# Design review: a nanobody against a bacterial calcium-binding protein

The target was a bacterial calcium-binding protein, possibly a single domain of it, and the binder was a 125-residue nanobody (VHH).

Target sequence: MIEEATVDAYNDEEQASGFLTMIQDHLPCSFTALVVGEPVQVVGFDFGEPYETIVMAVCRRKGKRYKINVTTLEWPGPPPQGAEWIEAYRAWLRGT

Starting design: EVQLVESGGGLVQPGGSLRLSCAASGVDFSNAIVGWFRQAPGKGREFVATHGRRSGGERTNYADSVKGRFTISRDNAGNSVYLQMNSLRAEDTAVYYCLFLKFDSSGSRKATPYWGQGTQVTVSS

Folding the sequences together gives this model.
Amino acid sequence: MIEEATVDAYNDEEQASGFLTMIQDHLPCSFTALVVGEPVQVVGFDFGEPYETIVMAVCRRKGKRYKINVTTLEWPGPPPQGAEWIEAYRAWLRGT
Amino acid sequence: EVQLVESGGGLVQPGGSLRLSCAASGVDFSNAIVGWFRQAPGKGREFVATHGRRSGGERTNYADSVKGRFTISRDNAGNSVYLQMNSLRAEDTAVYYCLFLKFDSSGSRKATPYWGQGTQVTVSS
Repeated sequence: MIEEATVDAYNDEEQASGFLTMIQDHLPCSFTALVVGEPVQVVGFDFGEPYETIVMAVCRRKGKRYKINVTTLEWPGPPPQGAEWIEAYRAWLRGT
Repeated sequence: EVQLVESGGGLVQPGGSLRLSCAASGVDFSNAIVGWFRQAPGKGREFVATHGRRSGGERTNYADSVKGRFTISRDNAGNSVYLQMNSLRAEDTAVYYCLFLKFDSSGSRKATPYWGQGTQVTVSS
């Protein structure tokens, strides 16, 4: 039986980085999304802080840019192209 | 060369079951996420399920639309991933694609998706 705890620490960071790049590569920005019911323009994706592994949406509203956890995005209509990768990220975070 | 071959699709009545298989070669499953996506005619590709390893052990993940009906599993020794589909509904009709998501541990930390050719599942009377 392999020692899953030690292997999984490396995998979590690699996997989070992989999800960031998949989302960056597959969701063409900019597009409108809802954050707690308010429309924002999603202009990119990044990690929250340097060396953090939490995928964030880079949003613009009223001329200001800020980051929010990508999992808070909701779609006012059909999901944007590539949104299936955000859904996969949400599922990956929830896990069993 | 990575090769993924799906099988197990077919025609089934509502309420029926199917088991999809995906055999992989040229790939090491030990540090990868594997899974299933599907695409119905005229629609975008949709996440179905993934199986991967994280802190705290192996994780299975499902789209809300399939929770409780579908079960993903993997056999690392046989380089295979499976999707058991129960209580099938007409809306499950789609081409199902096996996914192997390889993570690059180099400085870029990128992921590369590999897809199979797809297997058709049709749920109809």

The starting design lay across a mostly helical surface. CDR2 faced an acidic patch, where its Arg53 and Arg54 formed salt bridges with target Asp8 and Asp12. In CDR3, Phe103, Ala111 and Pro113 followed the target helix carrying Gly18 and Met22. Framework residues Phe37, Phe47 and Trp115 covered the stretch from target Glu84 to Ala91.

All structures and rankings here came from computation, with no affinity measured. Numbering is sequential along each chain rather than by an antibody scheme. Every mutation was in the binder, and each variant was built on and compared with the current lead.

## Variant 1: G56F

G56F ranked far lower than the starting design. Gly56 in CDR2 had only grazed target Asp8, and the variant had no reliable pose. The loop may need glycine's flexibility or small size here.

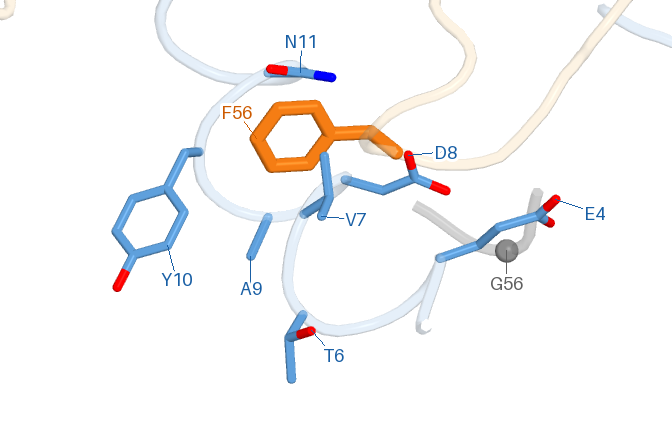
G56F overlaid on the earlier pose near target Asp8 and Tyr10, with the old side chain gray, the new one orange and target residues blue. Only one of the repeated predictions is pictured each time, with dashes for its possible hydrogen bonds; the text follows the consensus of the predictions, so the two can differ.

## Variant 2: K110M

With K110M, predicted affinity was much lower. Lys110 in CDR3 had brushed target Gly18 and Thr21, contacts too light to explain why the pose became uncertain. Losing a positive charge near an acidic target may have mattered.

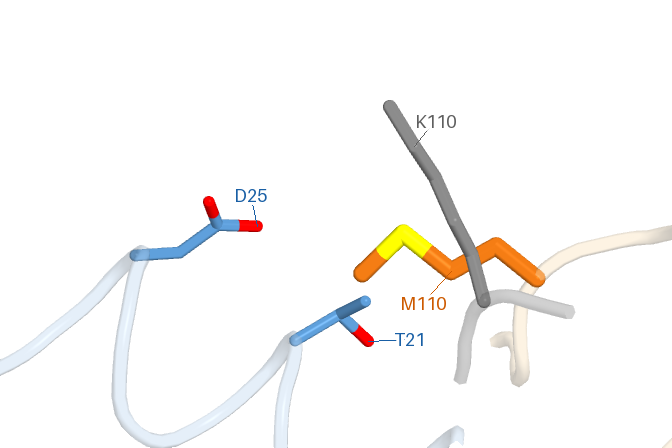
K110M overlaid on the earlier pose, with target Thr21 and Asp25.

## Variant 3: R54I and G56S

R54I with G56S made a far poorer predicted binder, with no dependable pose. Arg54 had paired with target Asp12, packed against Trp92 and hydrogen-bonded to the backbone of Trp92 and Leu93. Isoleucine cannot supply those polar interactions, although replacing Gly56 could also have been responsible.

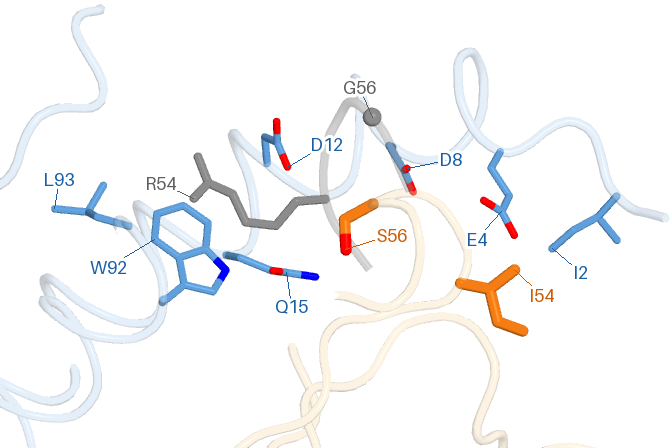
R54I and G56S overlaid on the earlier pose, with target Asp8, Asp12 and Trp92.

## Variant 4: R53D and L99I

Combining R53D and L99I ranked far lower and left the binding mode unresolved. Aspartate replaced the arginine paired with target Asp8, plausibly turning attraction into repulsion. Isoleucine also reshaped the CDR3 side chain that had rested on target Trp85, so the effects could not be separated.

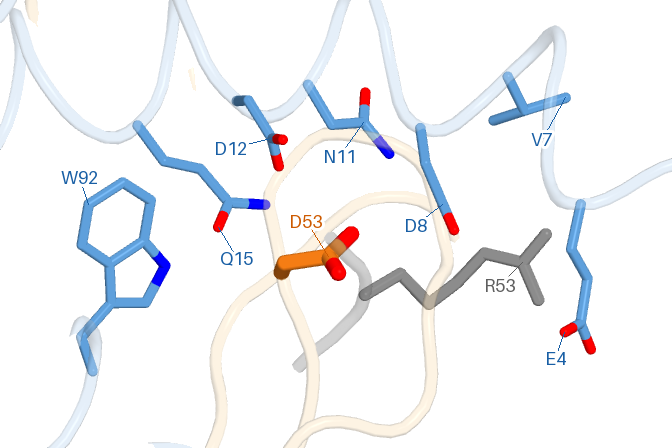
R53D overlaid on the earlier pose, with target Asp8, Asp12 and Gln15.

## Variant 5: R59F and F103Y

Predicted affinity was far lower for R59F with F103Y, and no convincing pose emerged. Arg59 in CDR2 had lain against target Gly95, and Phe103 against target Glu14, Gln15 and Gly18. Either the lost charge or the added hydroxyl could have been at fault.

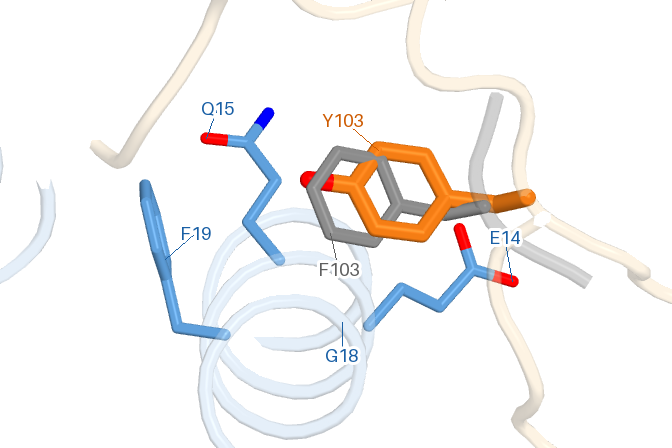
F103Y with target Glu14, Gln15, Gly18 and Phe19.

## Variant 6: F103T and R109P

The F103T and R109P pair was a much poorer predicted binder that could not be placed reliably. Threonine removed the ring lying on the target helix. Proline removed Arg109's salt bridge to target Glu13, and may also have distorted CDR3.

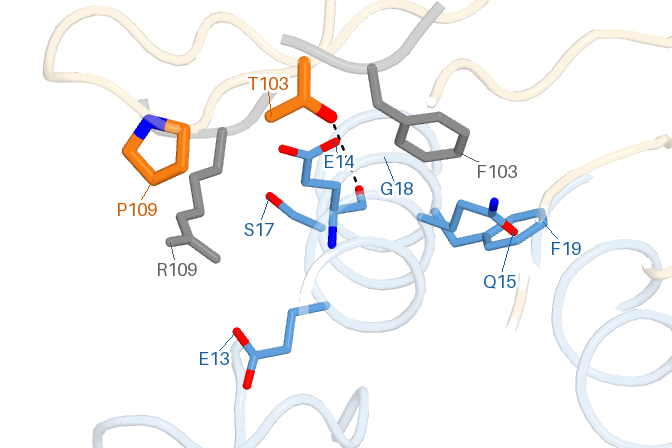
F103T and R109P with target Glu13, Gln15, Ser17 and Gly18.

## Variant 7: S55A and R59K

S55A with R59K ranked lower. Ala55 in CDR2 kept the backbone hydrogen bond to target Asp12 but lost the one made by serine's hydroxyl. Lys59 preserved the charge yet hardly reached target Gly95. Either loss could have contributed.

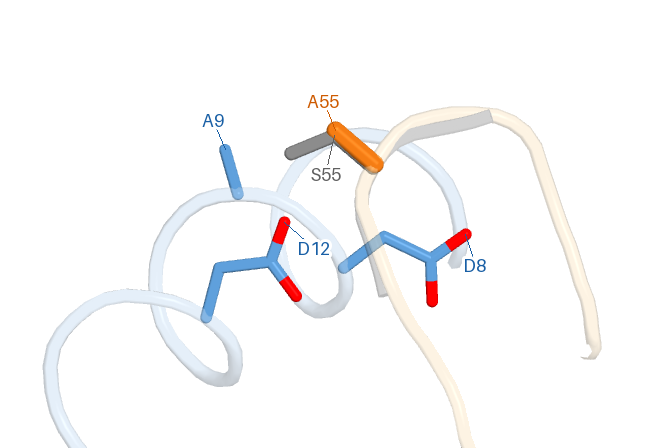
S55A with target Asp8, Ala9 and Asp12.

## Variant 8: R54S and G56Y

For R54S with G56Y, predicted affinity was far lower, and the pose was uncertain. Serine was probably too short to span target Asp12 and Trp92 as Arg54 had. However, an aromatic residue at position 56 had already been damaging alone.

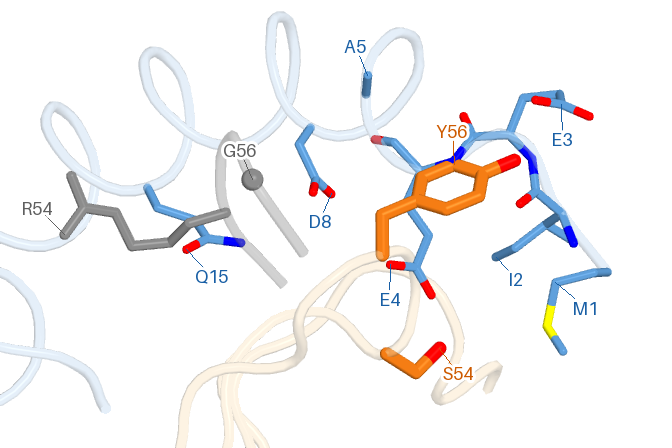
R54S and G56Y overlaid on the earlier pose, with target Glu4, Asp8 and Gln15.

## Variant 9: G56D and S105T

G56D with S105T ranked far lower, without a trustworthy pose. Gly56 and CDR3's Ser105 had made only glancing contact with target Asp8 and Glu14, respectively. Charge repulsion was possible, but losing glycine would better fit all the substitutions at position 56.

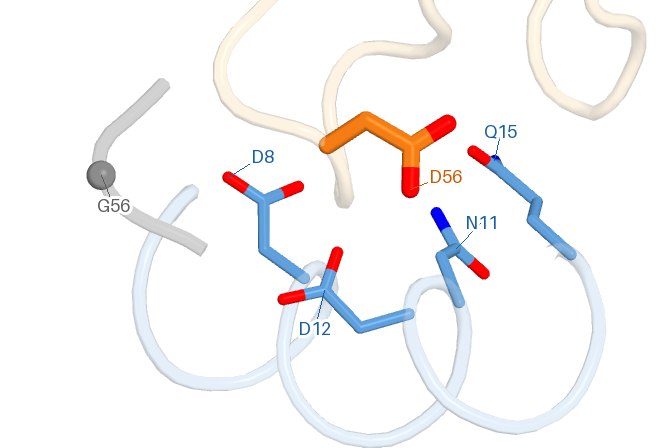
G56D overlaid on the earlier pose, with target Asp8, Asn11 and Asp12.

## Variant 10: S55R and L101V

Together, S55R and L101V gave a far poorer predicted binder with no settled pose. Arginine removed the hydroxyl bonded to target Asp12. Valine shortened the CDR3 side chain that had covered target Met22 and Trp85, possibly loosening that hydrophobic contact.

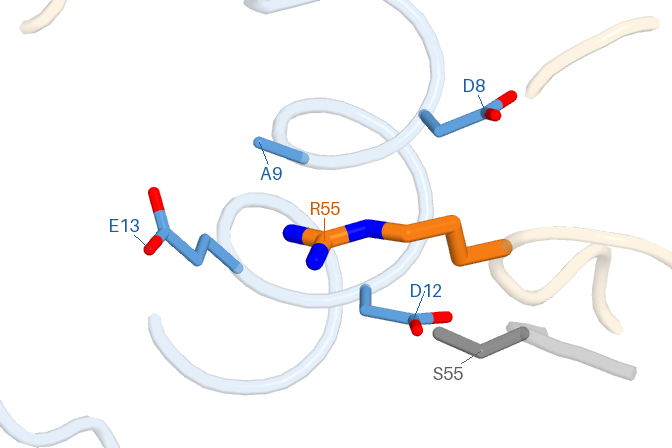
S55R with target Asp8, Asp12 and Glu13.

## Variant 11: I33M

I33M ranked higher and became the current lead. Ile33 in CDR1 had packed against target Gln15 and Phe19, whereas methionine retained only Phe19. Binder Arg109 also left target Ser17. These losses did not explain the gain, though a flexible, unbranched side chain may have fitted better.

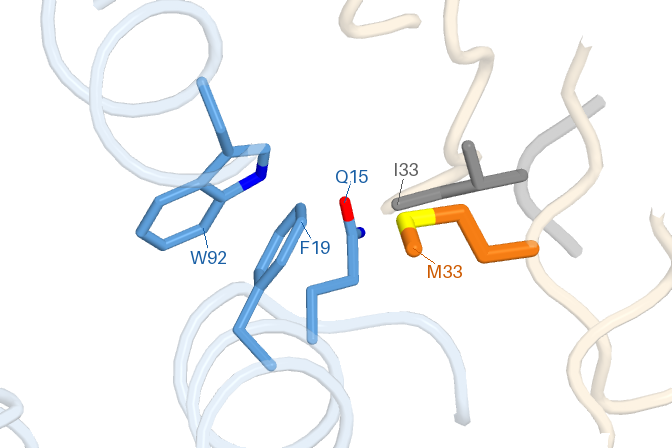
I33M with target Gln15, Phe19 and Trp92.

## Variant 12: S30Y and N31T

S30Y with N31T raised predicted affinity, and both joined Met33 in the current lead. Asn31 had by then only skimmed target Ala9, Tyr10 and Glu14, and neither new CDR1 residue touched the target consistently. Elsewhere, backbone hydrogen bonds appeared from binder Thr60 to target Thr96 and from binder Ser105 to target Glu14. The benefit was probably indirect and could not be assigned to either mutation.

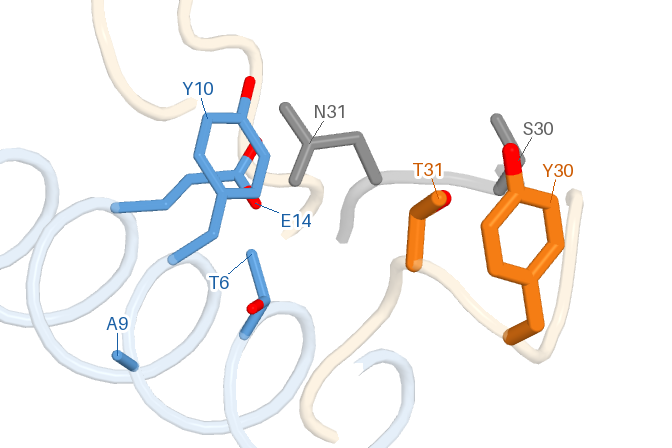
S30Y and N31T with target Ala9, Tyr10 and Glu14.

## Variant 13: S55R

On its own, S55R ranked lower than the current lead. Serine had bonded to target Asp12 through both backbone and side chain, while arginine made only a backbone bond to Asp8. Binder Ser105 also lost its backbone bond to target Glu14. The added charge yielded no salt bridge.

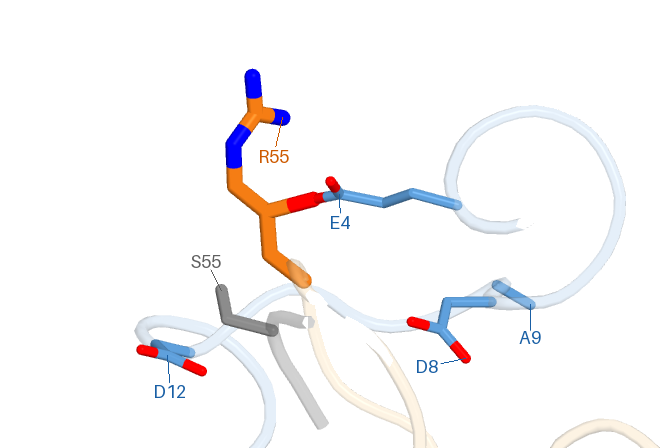
S55R with target Glu4, Asp8 and Asp12.

## Variant 14: T112S

T112S was a poorer predicted binder. Neither residue at this CDR3 position held a steady target contact, yet binder Arg53 lost its salt bridge to target Asp8 and binder Ser105 disengaged from target Glu14. Threonine's methyl group may have helped support the loop's shape.

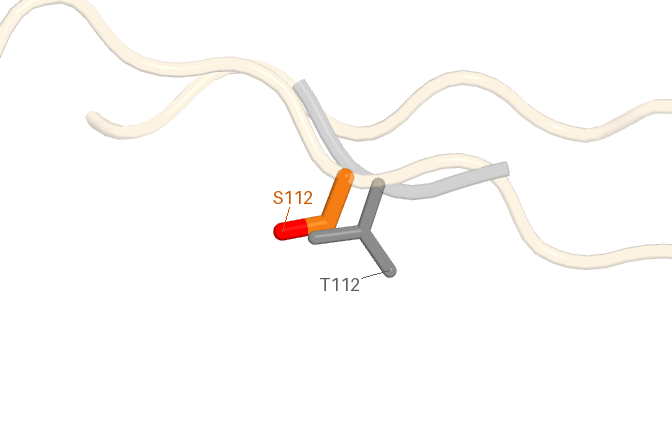
T112S, with no target residue near enough to be drawn.

## Variant 15: S55R and G57S

Predicted affinity was higher for S55R with G57S, and the pair was carried into the current lead. Arg55 kept the backbone bond to target Asp12, while Ser57 made no lasting target contact. Target Trp92 gained packing from binder Met33 and a backbone bond from Arg53, and binder Phe47 reached target Glu84. In exchange, Arg54 lost its Asp12 salt bridge and Trp92 hydrogen bond, and Ser105 lost its backbone bond to Glu14.

Because S55R alone had lowered the same lead's rank, G57S made the difference in this background, perhaps by reshaping CDR2. It was not tested without Arg55.

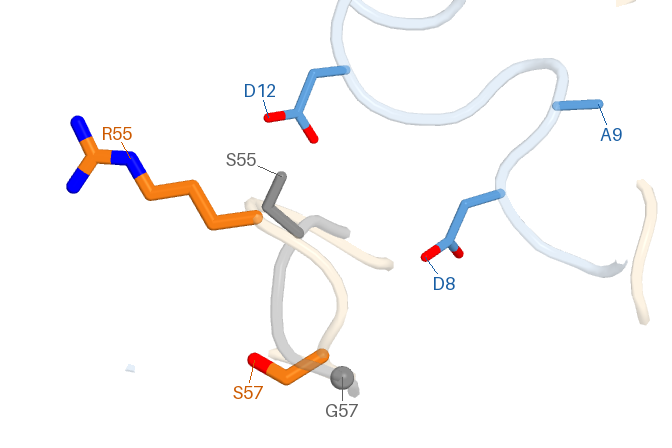
S55R and G57S with target Asp8, Ala9 and Asp12.

## Variant 16: R53Y

R53Y ranked far lower. Tyrosine packed against target Tyr10 and kept the backbone bond to Gln15, but lost the Asp8 salt bridge and the bond to Trp92. Binder Met33 slipped off Trp92, and binder Arg55 released Asp12. Arg54 recovered its earlier polar contacts, apparently without compensating. As with R53D, losing the positive partner for Asp8 was a likely cause.

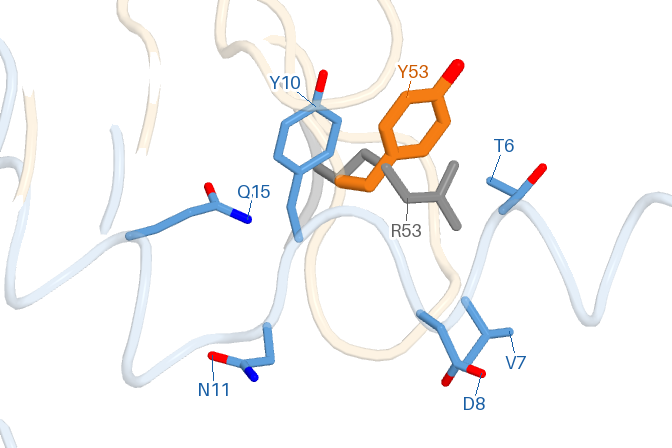
R53Y with target Asp8, Tyr10 and Gln15.

## The final design

Variant 15 was the best overall, carrying S30Y, N31T, I33M, S55R and G57S. It ranked far higher than the starting design and had a confidently predicted interface.

Final design: EVQLVESGGGLVQPGGSLRLSCAASGVDFYTAMVGWFRQAPGKGREFVATHGRRRGSERTNYADSVKGRFTISRDNAGNSVYLQMNSLRAEDTAVYYCLFLKFDSSGSRKATPYWGQGTQVTVSS

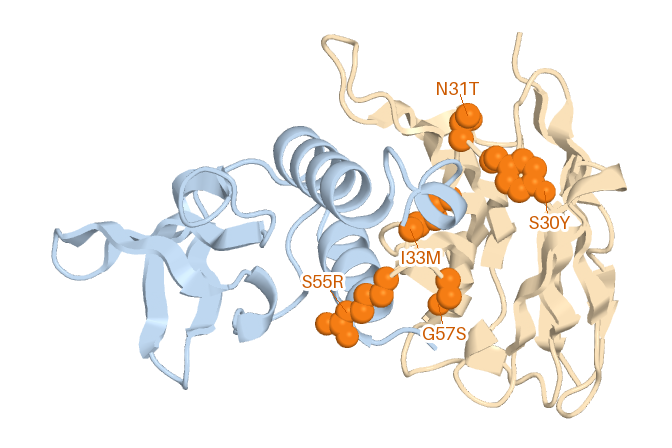
The final complex, with the target pale blue, the binder pale orange and side chains differing from the start shown as orange spheres.

## What the target wants from a binder

The predictions favored a basic CDR2 against the acidic patch, above all Arg53 paired with target Asp8. They also favored keeping Arg54, which finished against target Trp92 and Leu93, though it was never mutated alone. Arg55 was an improvement only alongside Ser57.

Hydrophobic side chains carried the helical face. Binder Met33 covered target Phe19 and Trp92, and Phe103 lay over Gly18. Binder Leu99, Leu101, Phe37 and Trp115 surrounded target Trp85, with Leu101 and Pro113 on Met22 and Phe47 along Glu84 to Ala91. At the edges, binder Arg109 paired with target Asp25 and binder Asp64 with target Arg94. These roles rested on modelled contacts or paired mutations, apart from the isolated gain with Met33.

The predictions argued against removing the charge at binder position 53 or 110, replacing Gly56, or trimming Thr112 to serine. They favored retaining Tyr30 and Thr31 as a pair. Residues with little or no target contact repeatedly changed the ranking, so they should not be assumed free to vary.